Interviewer: The target is a fungal 5-hydroxyisourate hydrolase, with this sequence: MSAPARPFITCHVLETVSGRPAPDMRVTLSLLSPKRSNLSSPTTFTATTNSDGRVTAWQSTNDSGTSDLKSDEQMNWSLVFATEEFYGKGKTFWPEVELKFCTDKDERHYHVPLLLGPWSYTTYRGS

The starting minibinder is: QSSSEYRAARRAALVEEYFERIKKEIEEDGIEDPGLYERVLEAAYPQIEEAVDQILDKEEEARQ

The predicted pose of the binder on its target:
């Protein structure tokens, strides 16, 4: 196999005013639980959507160095989409769109599509 | 043809174009529960209609 593995969590933004994927949108992914012991902030990753409106790789915002989370089976996450930054001030009802979801450690991948408009959005679990 | 007939024809064309494009992207992405496919499209359609109406409003303003 020569293709790199996709990350555990991916997302895809389709934008209705253009009728196309939304490139260059800042997205933040945070592990909300289980918590890392005694640190001031959750484990957080950032990315920007590519030309296909997708996030296929994450960059850690914390250089915490932790690695082995042998914790509970279920993890709770947050994806935050920087929608006001994308549309511009006064151009959207959404200062941000935050989606919270849970994952099972037995699964290999979760995909989170967002069908975004400036005044409404739809989300669901992709594959 | 009248300006209301022109707008209606253009609206129908844009909604069709945008919906088909978005639908193709949704299909290529996949949905974990395939029983949700029709509901996802049903949610998408009015969002696209809203976006197209905003585009047409801007076009009409530009023609003033």
């Amino acid at each position: 196999m020569s293709a790199p593995a996709r990350p555990f969590i991916t997302c895809h933004v389709l934008e209705t005013v253009s009728g196309r994927p939304a490139p260059d949108m800042r997205v933040t992914l945070s592990l909300l639980s289980p918590k890392r012991s005694n640190l001031s902030s959750p484990t957080t990753f950032t990315a920007t959507t590519n030309s296909d409106g997708r996030v296929t790789a994450w960059q850690s915002t914390n250089d915490s160095g932790t690695s082995d989370l042998k914790s509970d089976e279920q993890m709770n996450w947050s994806l935050v989409f920087a929608t006001e930054e994308f549309y511009g001030k006064g151009k959207t009802f959404w200062p941000e769109v935050e989606l919270k979801f849970c994952t099972d450690k037995d699964e290999r991948h979760y995909h989170v599509p967002l069908l975004l408009g400036p005044w409404s959005y739809t989300t669901y679990r992709g594959s | 043809q009248s300006s209301s007939e022109y707008r209606a024809a253009r609206r129908a064309a844009l909604v069709e174009e945008y919906f088909e494009r978005i639908k193709k992207e949704i299909e290529e992405d996949g949905i974990e529960d395939p029983g949700l496919y029709e509901r996802v499209l049903e949610a998408a359609y009015p969002q696209i209609e809203e976006a197209v109406d905003q585009i047409l409003d801007k076009e009409e303003e530009a023609r003033q």

Designer: All the structures and outcomes we discuss are computed predictions, not experimental measurements.

Interviewer: What do the binder substitutions E25M, A43Q and Q47V do?

Designer: They are predicted to impair binding severely, leaving no reliable placement on the target. Binder Gln47 originally hydrogen-bonds to the backbone of target Leu115, Ser120 and Thr122, which valine's side chain cannot do. That may contribute, but the binder residues facing target His12, Leu14 and Thr122 change too.

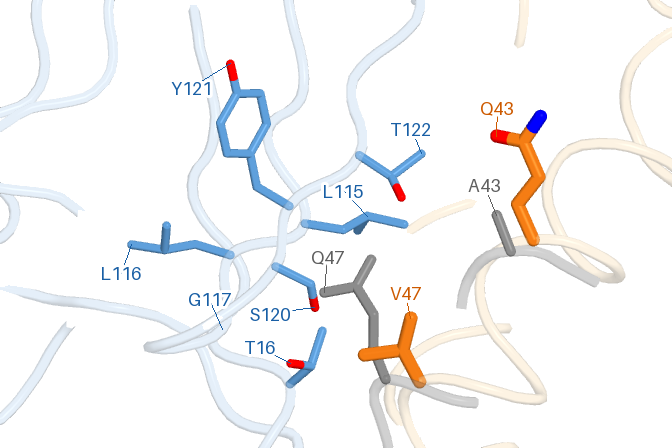
Q47V and A43Q near target Leu115, Ser120 and Thr122, with old side chains gray, new ones orange and target residues blue. Each close-up shows one of several predicted models, with close polar atoms joined by dashes; the description keeps to bonds found in a majority of the models.

Interviewer: Back on the starting design, what about E32D and E50M?

Designer: The predicted effect is negative. Binder Glu32 lies against target Arg125 and pairs with its backbone, whereas the shorter aspartate bonds to target Ser127 instead. Binder Met50 only grazes target Trp119, so it probably offers little compensation.

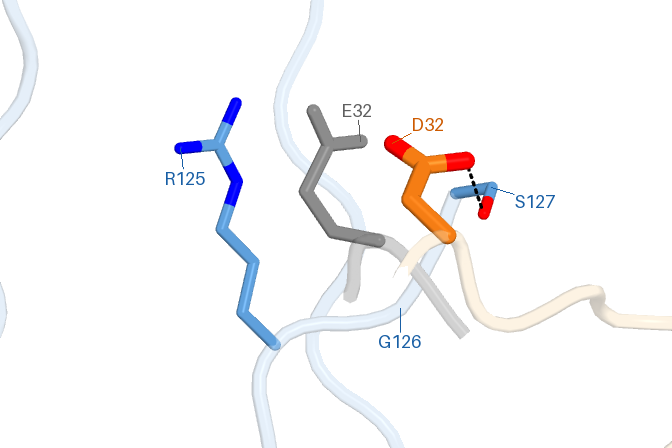
E32D beside target Arg125, Gly126 and Ser127.

Interviewer: How does the variant with I26H, V40K and I48V fare?

Designer: It is predicted to bind far worse, and its position is uncertain. Binder Val40 normally rests on target Tyr124, with binder Ile26 nearby. Putting a charge and a polar ring in that hydrophobic neighborhood may be costly, though I48V could share the blame.

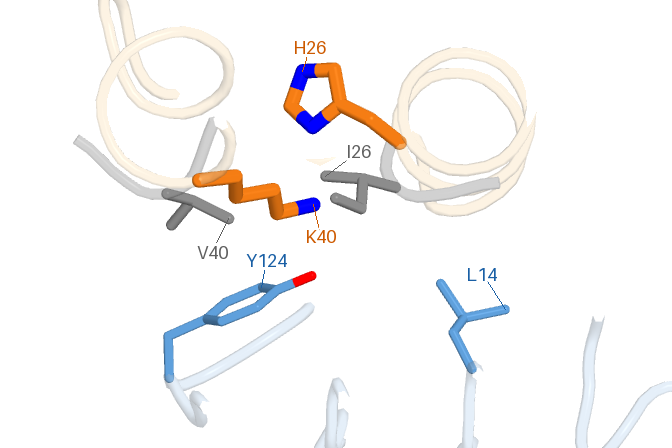
V40K and I26H laid onto the earlier design's pose, near target Leu14 and Tyr124.

Interviewer: And I26V, I31Y and E32I?

Designer: This variant underperforms in silico. Binder Ile32 keeps glutamate's contacts with target Arg125, but binder Tyr31 trades packing against target Tyr124 for a backbone hydrogen bond to Ser127. Although binder Val26 gains target Leu115, binder Ile22 loses both that residue and Leu14, suggesting a poorer hydrophobic fit overall.

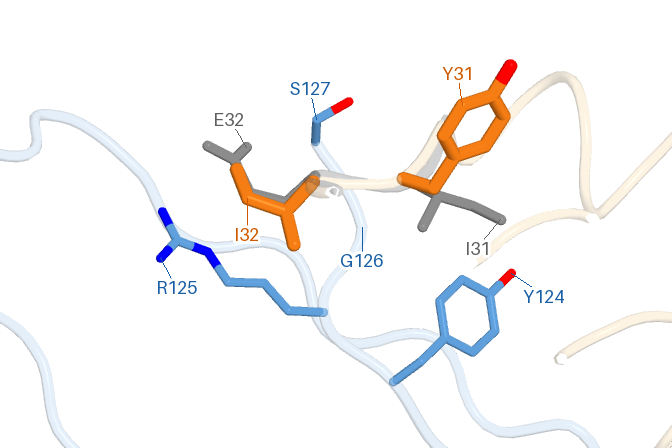
E32I and I31Y along target Tyr124 through Ser127.

Interviewer: What happens with V40W, A44L and A51M?

Designer: The predicted effect is strongly negative, and no dependable complex emerges. The original small side chains face target Tyr124, Leu115 and the Thr16–Val17 pair, respectively. Enlarging them all may crowd the binder's second helix away from the target, but no single culprit is isolated.

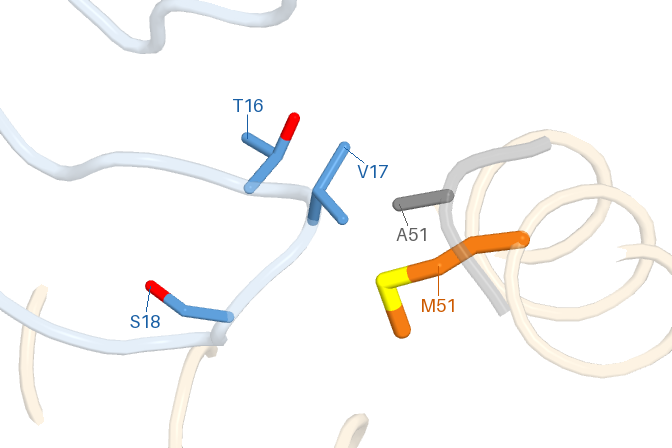
A51M near target Thr16, Val17 and Ser18.

Interviewer: What about A43F with A51L?

Designer: That pair is predicted to bind much worse. Binder Phe43 makes less contact with target Thr122 than alanine does, while binder Leu51 shifts from target Thr16 and Val17 to Val17 and Ser18. Binder Tyr18 and Arg21 also lose interactions with target Gly19, so the added bulk may disturb how both helices sit.

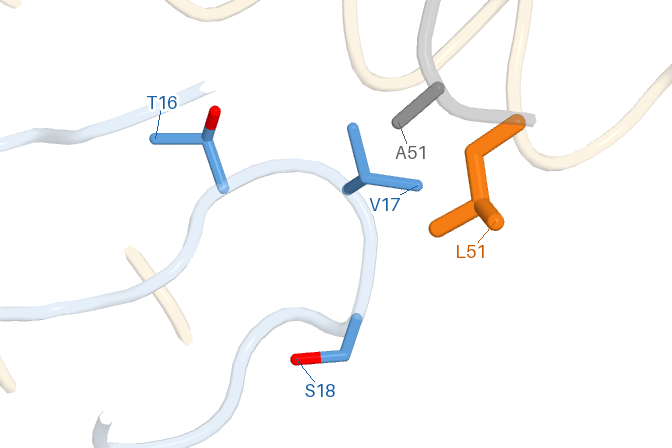
A51L beside target Thr16, Val17 and Ser18.

Interviewer: What comes of I31V, Q47M and A51G?

Designer: Together they are predicted to improve binding, and this variant becomes the current lead. Binder Met47 gives up glutamine's hydrogen bonds and nestles among target Thr16, Leu115, Leu116 and Tyr121, a patch that plausibly suits a flexible, nonpolar chain. Binder Val31 still meets target Tyr124, while binder Gly51 only brushes target Thr16 and Val17, perhaps leaving the helix room to settle. The credit belongs to the set.

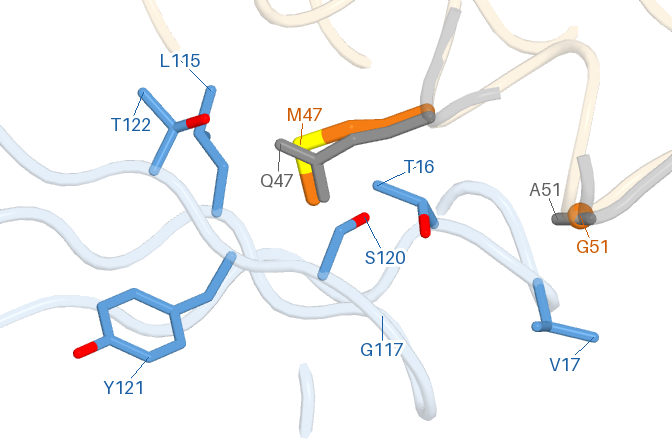
Q47M and A51G with target Thr16, Val17, Leu115 and Tyr121.

Interviewer: On that lead, what do S2A and I22L do?

Designer: They are predicted to impair binding. Binder position 2 makes no lasting target contact either way. Binder Ile22 touches target Leu14 and Gly19, but leucine here keeps only Leu14. Binder Tyr18 and Arg21 lose interactions with Gly19 too, which may explain the decline.

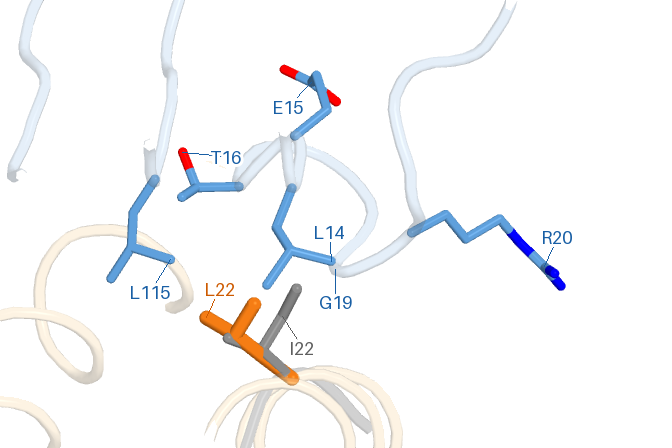
I22L near target Leu14, Gly19 and Arg20.

Interviewer: How about R21T and M47V?

Designer: The variant underperforms badly in silico. Binder Arg21 hydrogen-bonds to the backbone of target Ser18 and Gly19, while threonine scarcely reaches Gly19. Binder Val47 stays against target Thr16 and Tyr121 but loses Leu115 and Leu116. Both replacements may be too short, and new hydrogen bonds from binder Glu50 do not rescue them.

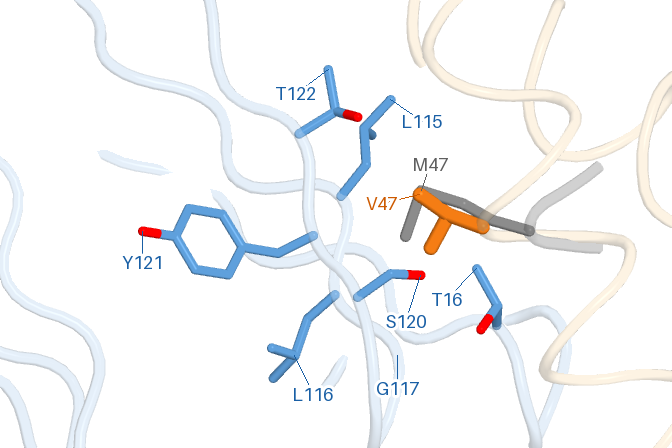
M47V among target Thr16, Leu115, Leu116 and Tyr121.

Interviewer: What if I22L comes with A44L?

Designer: This pair outperforms the current lead in silico and is carried forward. Binder Leu44 settles against target Leu115, which alanine hardly reaches, and binder Leu22 now adds target Thr16 and Arg20 to isoleucine's Leu14 and Gly19. Fuller packing is a plausible reason. Each substitution also appears in an earlier losing variant, so context seems to matter.

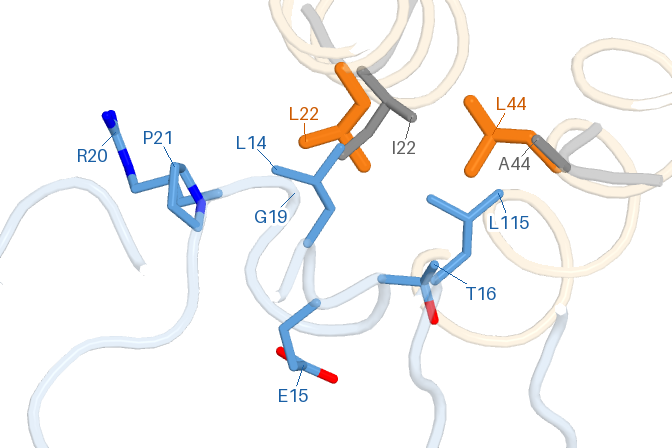
I22L and A44L with target Leu14, Thr16, Gly19 and Leu115.

Interviewer: From there, what do R21L, I26A and Q54H give?

Designer: A large negative predicted effect. Binder Leu21 cannot keep arginine's hydrogen bond to target Gly19, and binder Ala26 surrenders isoleucine's close fit against target Leu14 and Leu115. Binder position 54 stays at the fringe near target Trp119, so the other two seem likelier causes.

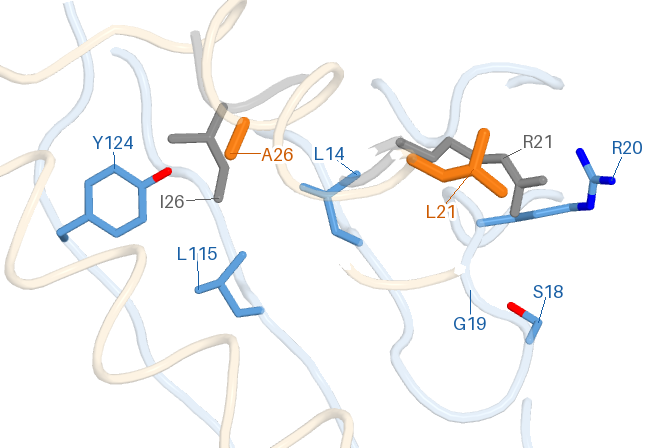
R21L and I26A near target Leu14, Gly19, Arg20 and Leu115.

Interviewer: And E25I with V52A?

Designer: Predicted binding is about the same, so the current lead stays. Binder Ile25 retains glutamate's contacts with target Leu14 and Pro21 but not His12, suggesting that a charge is dispensable there. Binder position 52 has no consistent partner before or after.

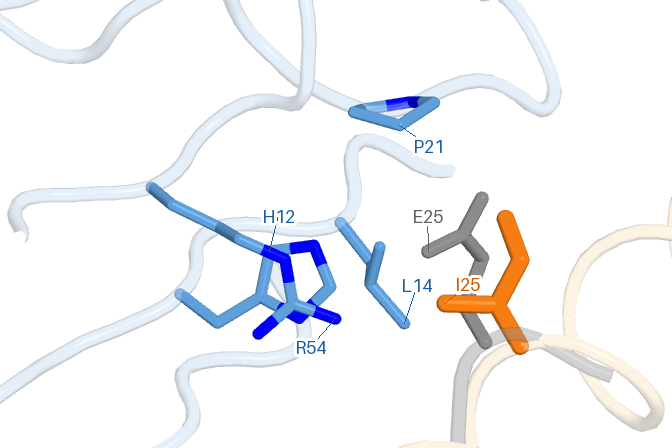
E25I beside target His12, Leu14 and Pro21.

Interviewer: What follows from S2A, E32P and I48V?

Designer: The predicted effect is roughly neutral, and none is kept. Binder Pro32 touches target Gly126 and loses the backbone pairing with Arg125, as might be expected of a residue without an amide hydrogen. Binder Val48 draws back from target Thr16, and binder position 2 remains uninvolved. New contacts, such as binder Leu36 on target Tyr124, may offset the losses.

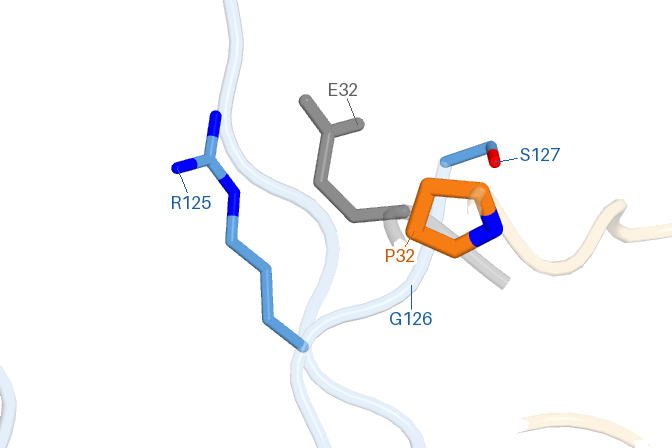
E32P next to target Arg125, Gly126 and Ser127.

Interviewer: How do V31F, V40Y and A43Q fare?

Designer: This variant is predicted to bind worse. Binder Phe31 keeps target Tyr124, binder Tyr40 adds target Leu115 and Thr122, and binder Gln43 hydrogen-bonds to that threonine. However, binder Ile26 loses Leu115 and binder Gly30 loses its backbone pairing with target Ser127. The larger residues may gain contacts by displacing more useful ones.

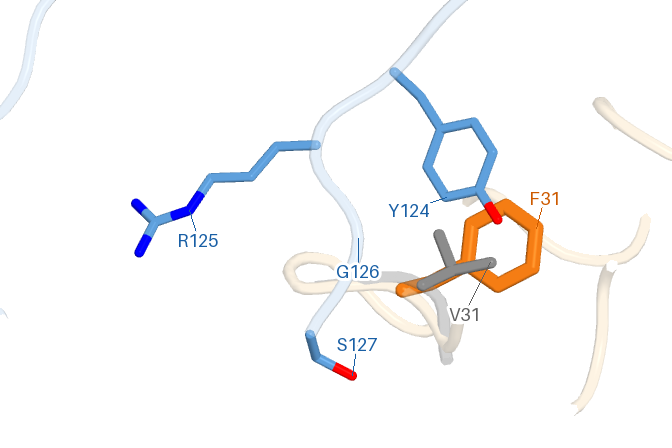
V31F alongside target Tyr124 through Ser127.

Interviewer: What about Y18F, G30R and E32M?

Designer: They are predicted to impair binding, and the contacts do not show why. Binder Phe18 still lies against target Ser18 and Gly19, while binder Arg30 and Met32 preserve the backbone pairing with target Ser127 and Arg125.

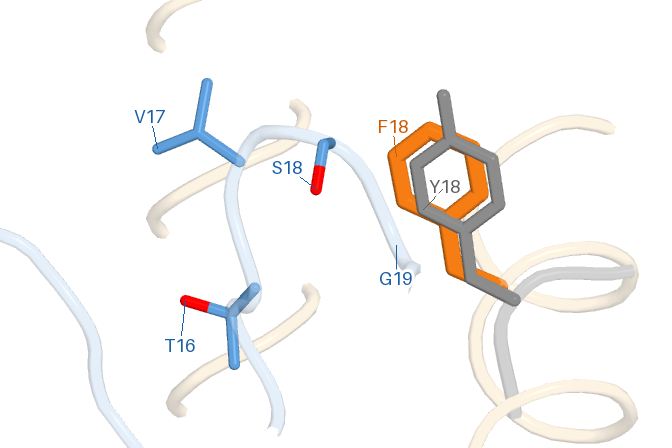
Y18F near target Val17, Ser18 and Gly19.

Interviewer: What is the effect of L22F and L44P?

Designer: The predicted effect is sharply negative. Binder Phe22 keeps most of leucine's partners but loses target Arg20, and binder Pro44 still touches target Leu115. Proline tends to disrupt helices, and farther along this one binder Ile55 loses target Val17. Distortion is plausible, although phenylalanine's bulk may also contribute.

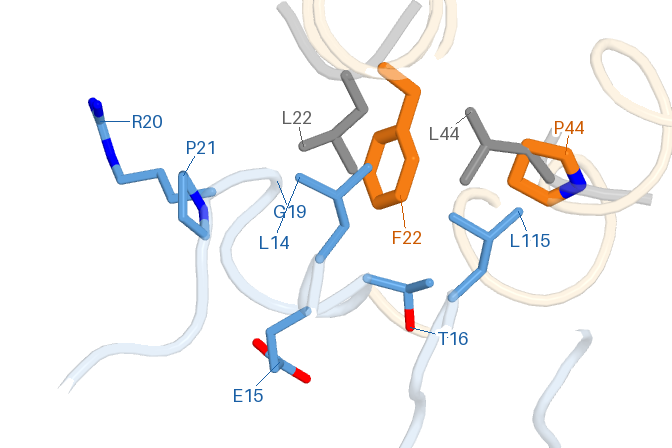
L22F and L44P with target Leu14, Thr16, Arg20 and Leu115.

Interviewer: And D29N, V40A and L44M?

Designer: The variant underperforms heavily in silico, with no trustworthy bound arrangement. In the current lead, binder Asp29 forms a salt bridge with target Arg54 and hydrogen-bonds to His12 and His111. Neutral asparagine cannot make that bridge, and the other substitutions may loosen packing against target Tyr124 and Leu115.

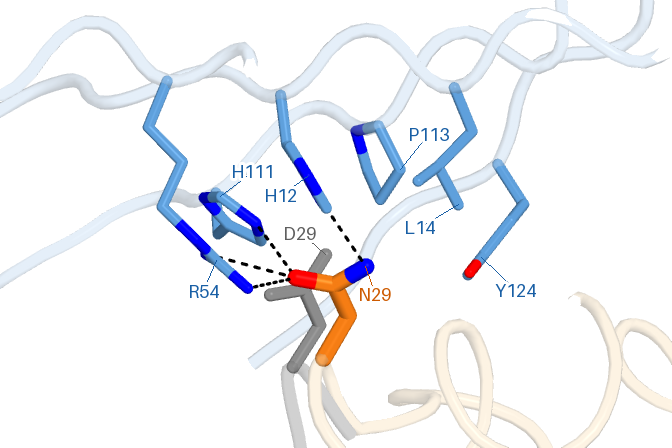
D29N among target His12, Arg54 and His111.

Interviewer: What happens with R21M and E25F?

Designer: They are predicted to impair binding greatly, and the new contacts are too uncertain to read. Methionine cannot replace binder Arg21's hydrogen bond to the backbone of target Gly19. Since isoleucine appears tolerated at binder position 25, any trouble from phenylalanine beside target His12 and Leu14 more likely reflects size than lost charge.

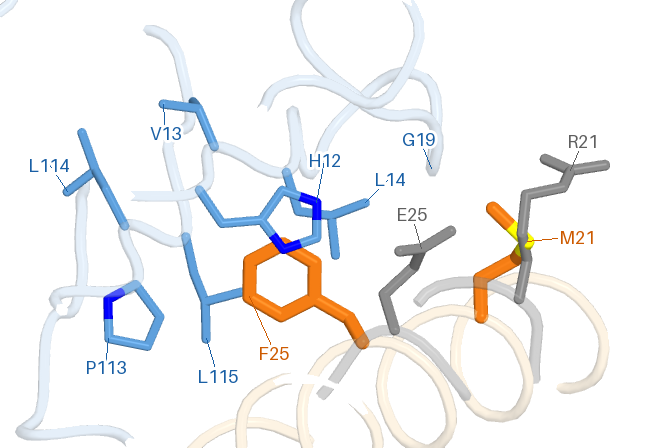
E25F and R21M with target His12, Leu14 and Gly19.

Interviewer: How about D29Y, E32V and V40L?

Designer: That variant is predicted to bind far worse and cannot be placed with confidence. Tyrosine replaces the binder's small acid beside target His12, Arg54 and His111 with a bulky neutral ring. That is a likely cause, but the substitutions facing target Arg125 and Tyr124 cannot be excluded.

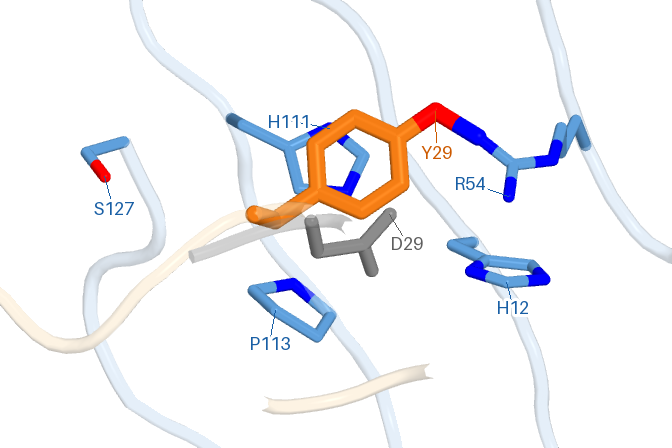
D29Y near target His12, Arg54 and His111.

Interviewer: Which design comes out best overall?

Designer: The one carrying I22L, I31V, A44L, Q47M and A51G. It is predicted to bind far better than the start, with a confidently modelled interface. Its sequence is: QSSSEYRAARRAALVEEYFERLKKEIEEDGVEDPGLYERVLEALYPMIEEGVDQILDKEEEARQ

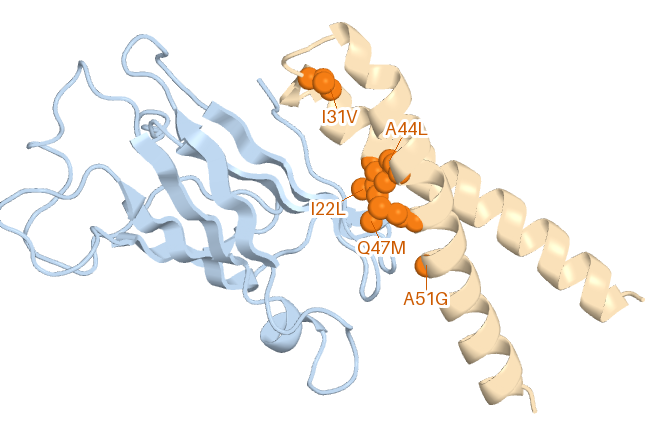
The whole final complex, with the target pale blue, the binder pale orange and side chains that differ from the start as orange spheres.

Interviewer: So what does this target want from a binder?

Designer: The predictions favor a fitted hydrophobic center: binder Leu22, Ile26, Leu44 and a long, flexible Met47 covering target Leu14, Thr16, Leu115 and Tyr121. Around it, they favor modest valines at binder positions 31 and 40 against target Tyr124, and small residues at binder positions 43 and 51.

The preferred polar anchors are binder Arg21, reaching the backbone of target Gly19, and binder Asp29, meeting target His12, Arg54 and His111. Binder Gly30 and Glu32 pair with the backbone of the target's tail, although binder positions 25 and 32 accept some change.

Because the substitutions come in groups, these preferences are inferences. The predictions argue against removing either anchor, putting charge at binder position 40 or proline within the second helix, and crowding positions 22, 25, 31, 40 or 43 with aromatic rings.